# Mutating a minibinder against a GIY-YIG nuclease family protein

The target is a GIY-YIG nuclease family protein from Gammaproteobacteria.

Target sequence: MSDEWHLYVLHCADGRLYAGISTDPQRRLGEHAAGGQRAAKALRGKGPFAVVFTQLIGSRAEAQRAEYRFKQLTRPQKNKVIDQACFNWLDDA

Starting binder: QEIRIYEVPAGNMTLELIYSGEYSRDETKRVLRWAGASFVRSLRRQGLHDEADEALRRVEEFLAQ

A model of the two together, with the target as the first chain:
């Protein structure tokens, strides 16, 4: 479905957070862990990974906006989103 | 080497750790410790305390290995 895009966030071995979007976050995570050409370049060799946040957003365009806004957050703000299990991506001032 | 998935389902959420034997055991535990703590806090914030206790127990067992 074209409106089933999720924002997902990984905790990487080096302690950094990676944000991405996908219609199937579990499949995408498998691709990152395998480290092949389907993996994001930024994640190659960065395993193990833990999924620390997922949220259904909607369309691809909406998910891209949510991803952009998540990446603009400070680390404490990202941690708060993860702990609350909810990202209010439309409320950015 | 073979990719492994460690999962702890609780409530409507699932903690997932994706790793392999090629990754450092210490790095794997460090990632799980952070993610597990976050997962448990999220469950408690939702009022799912029994689920949080079970998830914490399972994560601690993995970390003790």
């Amino acid at each position: 479905m074209s409106d089933e895009w999720h924002l997902y966030v990984l905790h990487c071995a080096d302690g950094r957070l990676y944000a991405g979007i996908s219609t199937d976050p579990q499949r995408r995570l498998g691709e990152h862990a395998a480290g092949g050409q389907r993996a994001a370049k930024a994640l190659r060799g960065k395993g193990p990974f833990a999924v620390v946040f997922t949220q259904l957003i909607g369309s691809r365009a909406e998910a891209q906006r949510a991803e952009y806004r998540f990446k603009q957050l400070t680390r404490p703000q990202k941690n708060k989103v993860i702990d609350q299990a909810c990202f209010n991506w439309l409320d950015d001032a | 080497q073979e990719i492994r998935i460690y999962e702890v389902p609780a409530g409507n959420m699932t903690l997932e750790l994706i790793y392999s034997g090629e990754y450092s055991r210490d790095e794997t535990k460090r990632v799980l410790r952070w993610a597990g703590a976050s997962f448990v806090r999220s469950l408690r914030r939702q009022g799912l305390h029994d689920e949080a206790d079970e998830a914490l127990r399972r994560v601690e067992e993995f970390l003790a290995q």

All structures and binding outcomes here are computed predictions, not measurements.

1. Is binding stronger or weaker with L15A+E27D than in the starting binder, the first template? Weaker, by prediction. In the template, Leu15 on strand 2 grazes target Val51, and Glu27 on helix 1 rests against target Ala13. Both side chains become shorter, but the variant cannot be placed reliably on the target, and neither mutation can be blamed alone.

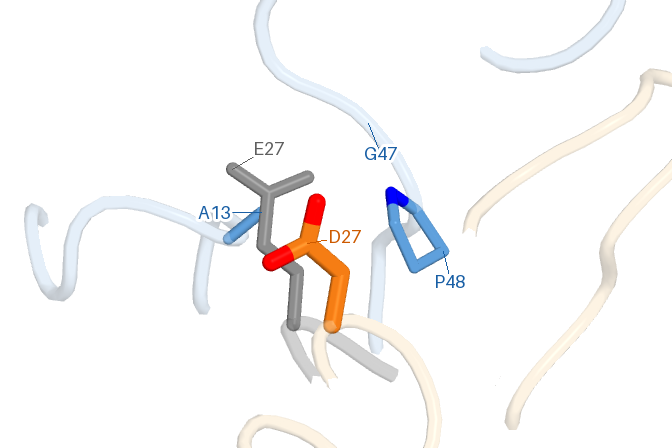
E27D, with the old side chain gray, the new one orange, and target Ala13, Gly47 and Pro48 blue. Only one of the repeated predictions is pictured each time, with dashes for its possible hydrogen bonds; a bond that most other predictions lack is treated as absent in the text.

2. If Y23T goes into the binder, is the complex more or less stable? It is predicted to be much less stable. The binder's loop residue Tyr23 lies against target Gly47 and Pro48. A short, branched threonine may fit this surface poorly, though no dependable structure emerges to show it.

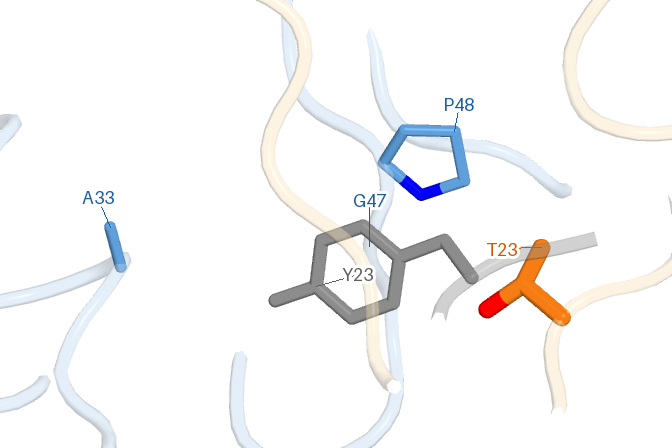
Y23T beside target Ala33, Gly47 and Pro48.

3. Is R41Q positive, negative or null for affinity? Strongly negative, the prediction says. Binder Arg41, on helix 1, lies against target Asp83 and forms a salt bridge with it. The variant has no clear binding mode, plausibly because neutral glutamine cannot supply that charge pairing.

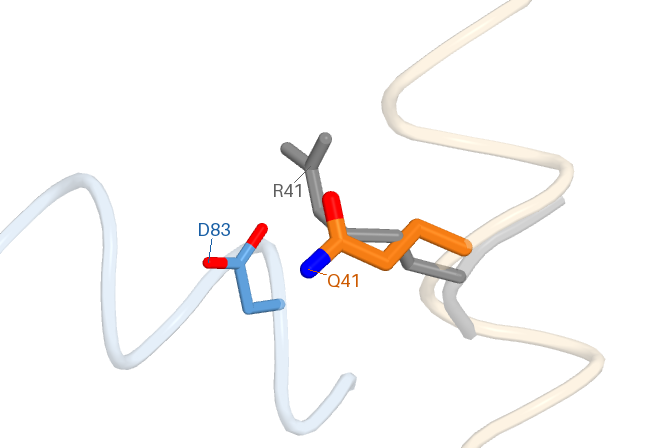
R41Q beside target Asp83.

4. Is T28N+R45M favourable or unfavourable for binding? Unfavourable, as modelled. On binder helix 1, Thr28 just brushes target Pro48, while Arg45 contacts target Asp83 and Gln84 and hydrogen-bonds to the Asp83 backbone. Methionine's side chain cannot donate that bond, a possible cause, but the mutations come together and the variant's placement is uncertain.

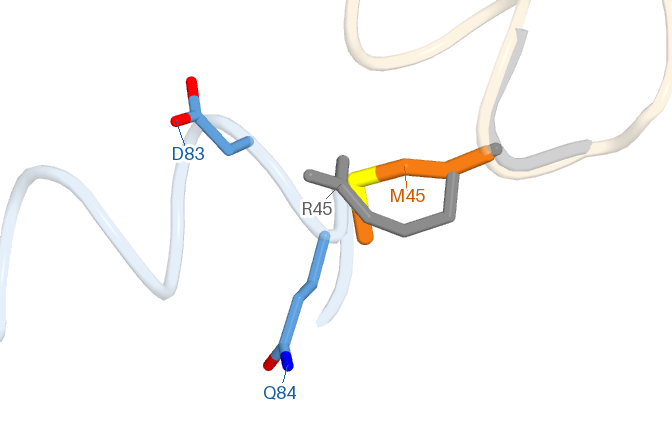
R45M overlaid on the template's pose, with target Asp83 and Gln84.

5. Is the I3S+A35K variant a stronger binder than the template? No, it is predicted to be far weaker. Binder Ile3, on strand 1, touches target Ala33, and binder Ala35, on helix 1, sits lightly against target Ala50 and Val52. Serine may give up nonpolar contact, and lysine may crowd a charge into a nonpolar patch. No reliable complex is available to check either idea.

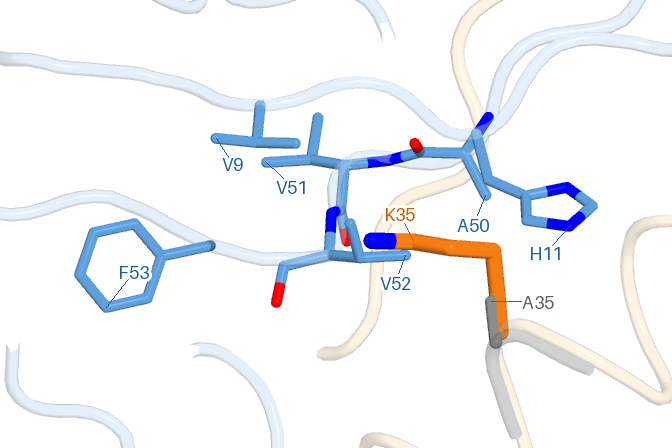
A35K overlaid on the template's pose, with target His11, Ala50 and Val52.

6. Is I18V+R41L predicted to strengthen or weaken binding? To weaken it. Binder Ile18, on strand 2, presses against target Leu29 and shares a backbone hydrogen bond with target Phe49. Valine has less reach, and leucine at binder position 41 cannot form a salt bridge. The variant's contacts are uncertain, but a cost for losing that charge would agree with trial 3.

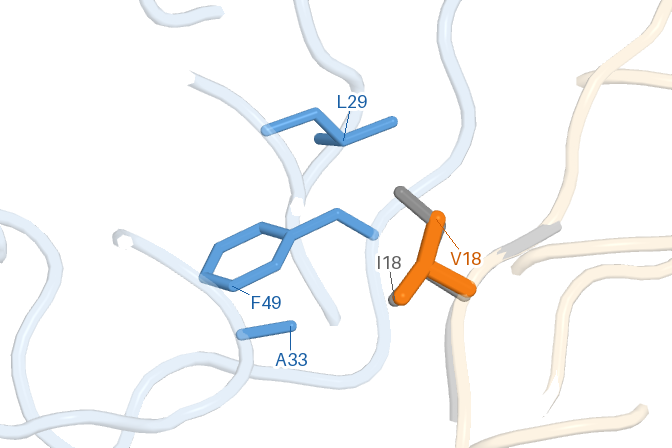
I18V near target Leu29, Ala33 and Phe49.

7. Which word fits binding with S38R, stronger or weaker? Stronger, by prediction. Binder Ser38, on helix 1, hydrogen-bonds to target Asp83. Arginine makes a salt bridge instead and extends across target Asn79, Ile82 and Asp83, while binder Ser42 also settles against Asp83. These gains apparently outweigh binder Trp34 and Arg45 losing contact with target Ile82 and Gln84, respectively. S38R enters the template.

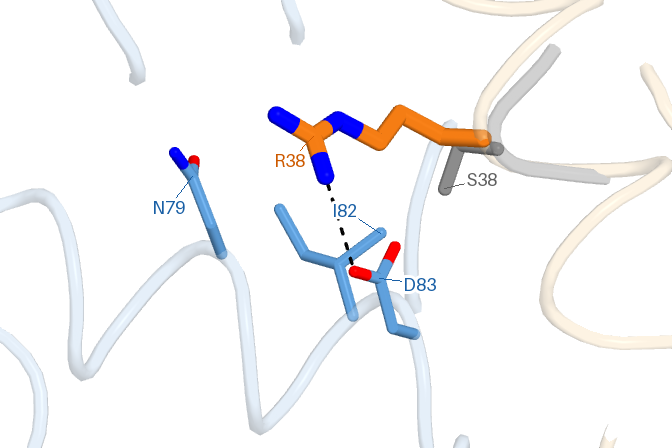
S38R with target Asn79, Ile82 and Asp83.

8. Would I18N make the complex more or less stable? Much less stable, as computed. Binder Ile18 offers target Leu29 a nonpolar partner, and the asparagine variant finds no convincing pose. A polar side chain seems poorly accommodated there, at least in this template.

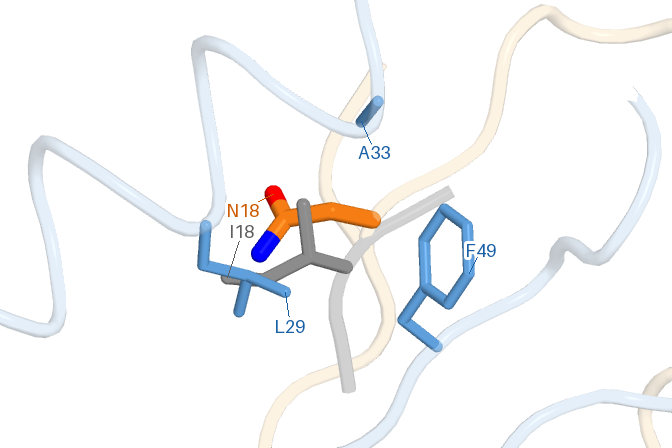
I18N near target Leu29, Ala33 and Phe49.

9. Does I18L+A35V rate as positive, negative or null for affinity? Strongly negative, as predicted. Both mutations stay nonpolar, but leucine changes the branching beside target Leu29, and valine adds bulk near target Ala50 and Val52. Shape may be the problem, though the variant has no trustworthy pose and either mutation could be responsible.

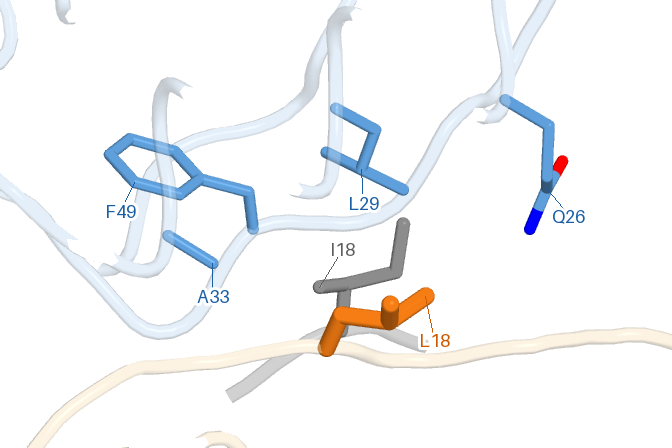
I18L near target Gln26, Leu29, Ala33 and Phe49.

10. Is R38K+S42A favourable or unfavourable? Neither; predicted binding is about the same, and the template stays. Binder Lys38 keeps the salt bridge to target Asp83 but loses target Asn79, and binder Ala42 gives up serine's hydrogen bond to the Asp83 backbone. The positive charge may matter more than these finer contacts.

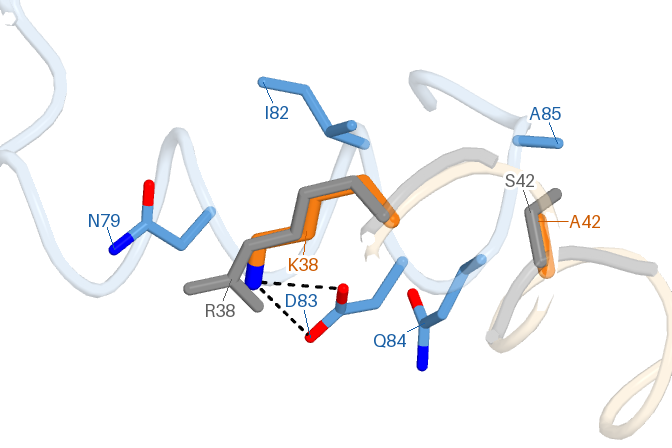
R38K+S42A with target Asn79, Ile82, Asp83, Gln84 and Ala85.

11. Does E16M+E22K bind more strongly than the template? Yes, it is predicted to. On binder strand 2, Met16 keeps glutamate's packing and backbone hydrogen bond with target Val51, and trades a hydrogen bond to target Gln26 for packing against it. A flexible, nonpolar side chain may suit this spot. Binder loop position 22 has no lasting contact before or after, though its charge reversal could contribute. Both mutations join the template.

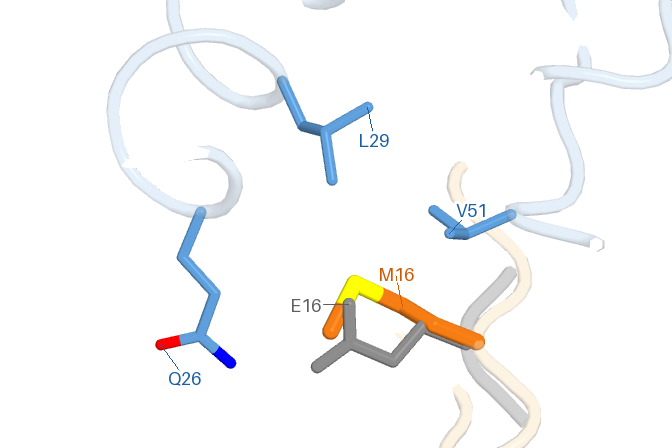
E16M with target Gln26, Leu29 and Val51.

12. Is E7R+M13L expected to strengthen or weaken binding? Neither; predicted binding stays about level, and the template is unchanged. Binder position 7, on strand 1, only skims target Gln26 with either charge. On binder strand 2, Leu13 meets target Ala85 more fully than methionine does, with no net benefit for the pair.

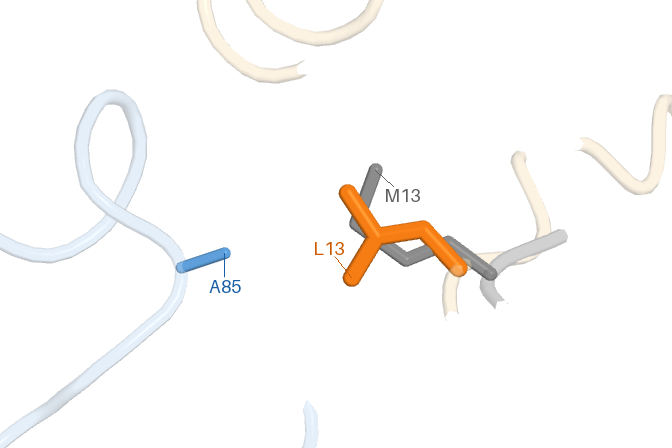
M13L beside target Ala85.

13. Is binding stronger or weaker with D26E? Neither; it is modelled as about equal. This position on binder helix 1 keeps its charge and has no persistent target contact in either form, which probably explains the result. The template keeps Asp26.

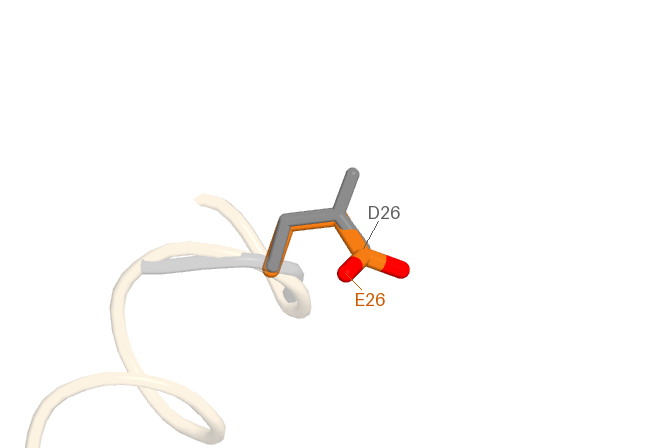
D26E, with no target residue close enough to draw.

14. With V8I+I18N, is the complex more or less stable? About equally stable, by prediction, so the template stands. Binder Asn18 keeps isoleucine's contacts, adds packing against target Ala33 and Phe49, and makes a further hydrogen bond to the Phe49 backbone. Binder position 8, on strand 1, stays off the interface. Elsewhere, binder Glu7, Asn12 and Met13 gain contacts with target Gln26, Ala85 and Val52, respectively. Extra contacts need not mean a better design.

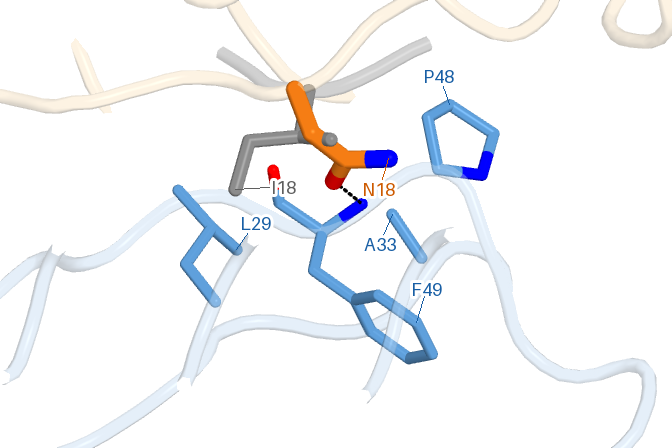
I18N with target Leu29, Ala33, Pro48 and Phe49.

15. Is M13L+I18N positive, negative or null for affinity? Strongly negative, as computed. Binder Asn18 makes the same contacts as in trial 14, and Leu13, like methionine, only grazes target Ala85. Binder Leu17 gains target Ala50, while binder Val31 loses target His11. These small shifts do not explain so large a drop.

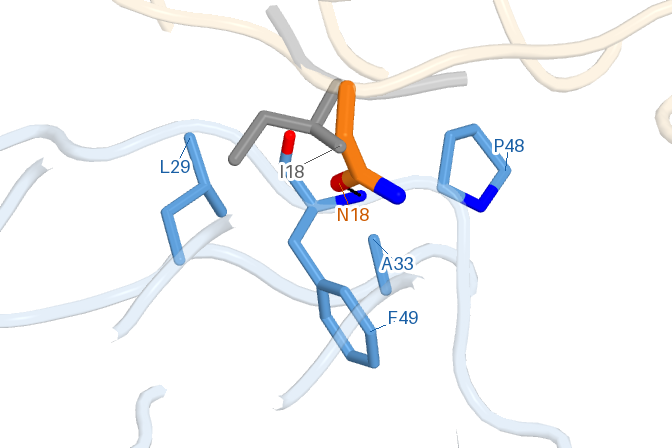
I18N among target Leu29, Ala33, Pro48 and Phe49.

16. Is I18N+S20G favourable or unfavourable for binding? Favourable, by prediction, and both enter the template. Binder Asn18 keeps the backbone bond to target Phe49 and leans on target Ala33 instead of Leu29. Binder Glu7, Asn12 and Met13 gain the contacts seen in trial 14, while Val31 and Arg38 lose some packing. Binder loop position 20 has no steady contact either way, but glycine's flexibility may help the neighbouring strand settle.

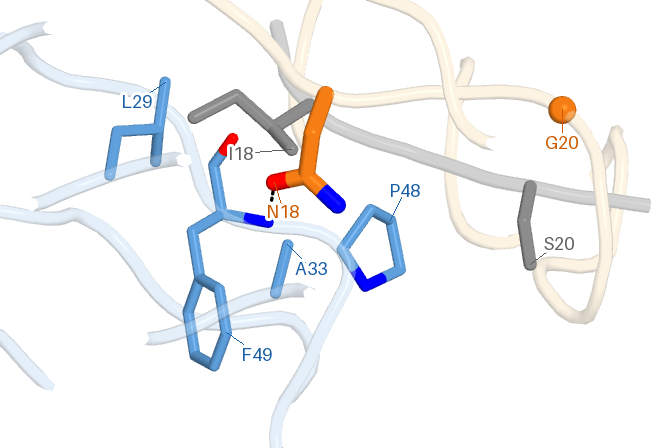
I18N+S20G with target Leu29, Ala33, Pro48 and Phe49.

17. Is the N18G+A35M variant a stronger binder than the template? No, far weaker, as modelled. Binder Gly18 keeps the backbone bond but loses target Ala33. Binder Met35 presses more fully on target Ala50 and Val52, and strand 1 gains contacts, yet binder Met13 loses target Val52 and Phe53. Glycine may loosen strand 2, or the bulk of Met35 may displace it.

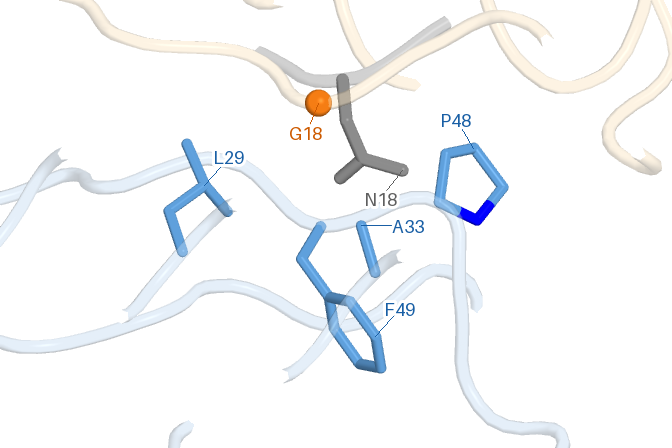
N18G near target Leu29, Ala33, Pro48 and Phe49.

18. Is M13L alone predicted to strengthen or weaken binding? To weaken it. In this template, Met13 lies against target Val52 and Phe53. Leucine contacts target Ala85 instead, and binder Asn12 loses its hydrogen bond to that residue's backbone. Unbranched methionine seems to reach the target strand better, a contact it lacks in trial 12.

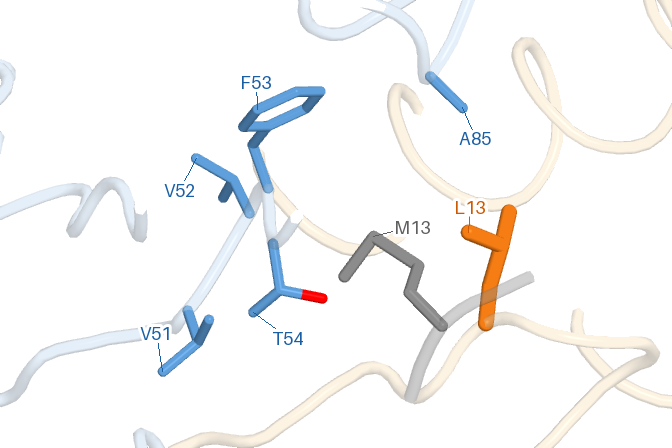
M13L with target Val52, Phe53 and Ala85.

19. Which describes binding with Y23D+E27D, stronger or weaker? Stronger, by prediction, and both are kept. Binder Asp23 still touches target Pro48 but gives up tyrosine's contact with target Gly47 and hydrogen bond to the target Ala33 backbone. Binder Asp27 stays against Pro48. Binder Ile5 gains target Leu29, while binder Lys22 loses its own bond to Ala33. The contacts do not readily explain the gain, but Tyr23 is evidently replaceable here.

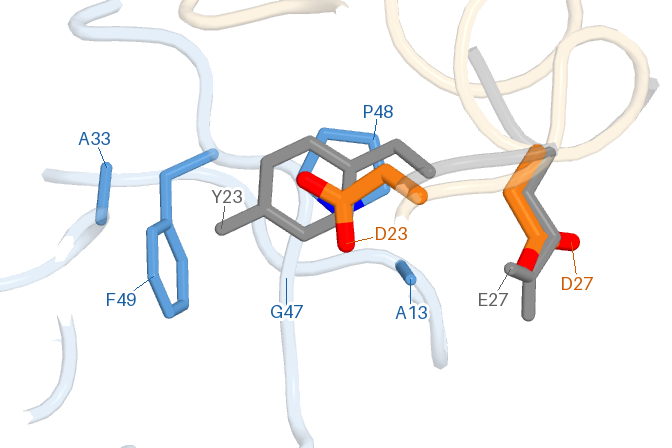
Y23D+E27D with target Ala13, Ala33, Gly47, Pro48 and Phe49.

The best design carries E16M+I18N+S20G+E22K+Y23D+E27D+S38R. It is predicted to bind far better than the starting binder, with a confidently modelled interface.

Final binder: QEIRIYEVPAGNMTLMLNYGGKDSRDDTKRVLRWAGARFVRSLRRQGLHDEADEALRRVEEFLAQ

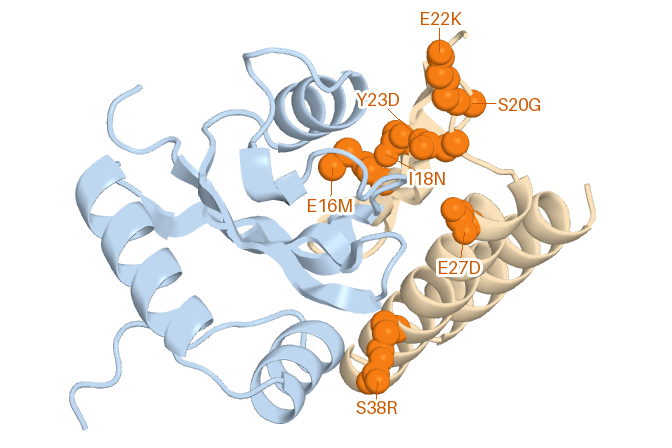
The final complex, with the target pale blue, the binder pale orange and the mutated side chains as orange spheres.

The predictions favour a binder whose strand 2 pairs with the backbone of target Val51 and Phe49 through positions 16 and 18, while helix 1 brings positive charge to target Asp83. That means arginine at binder position 41, arginine or lysine at 38, and probably arginine at 45. Methionine suits binder position 13, against target Val52 and Phe53, and appears to suit 16, against target Pro25, Gln26 and Val51. Binder Val31 and Trp34, never varied, cover target His11, Ala13, Ala50 and Val52.

The predictions disfavour neutralizing binder Arg41, and possibly enlarging Ala35, although every larger residue there comes with another mutation. Binder positions 18 and 23 depend on context. Asn18 brings a gain only alongside Gly20, and Asp23 is favoured alongside Asp27, whereas Thr23 alone fares very poorly in the starting binder. The favoured mutations at these positions are best carried over with their partners.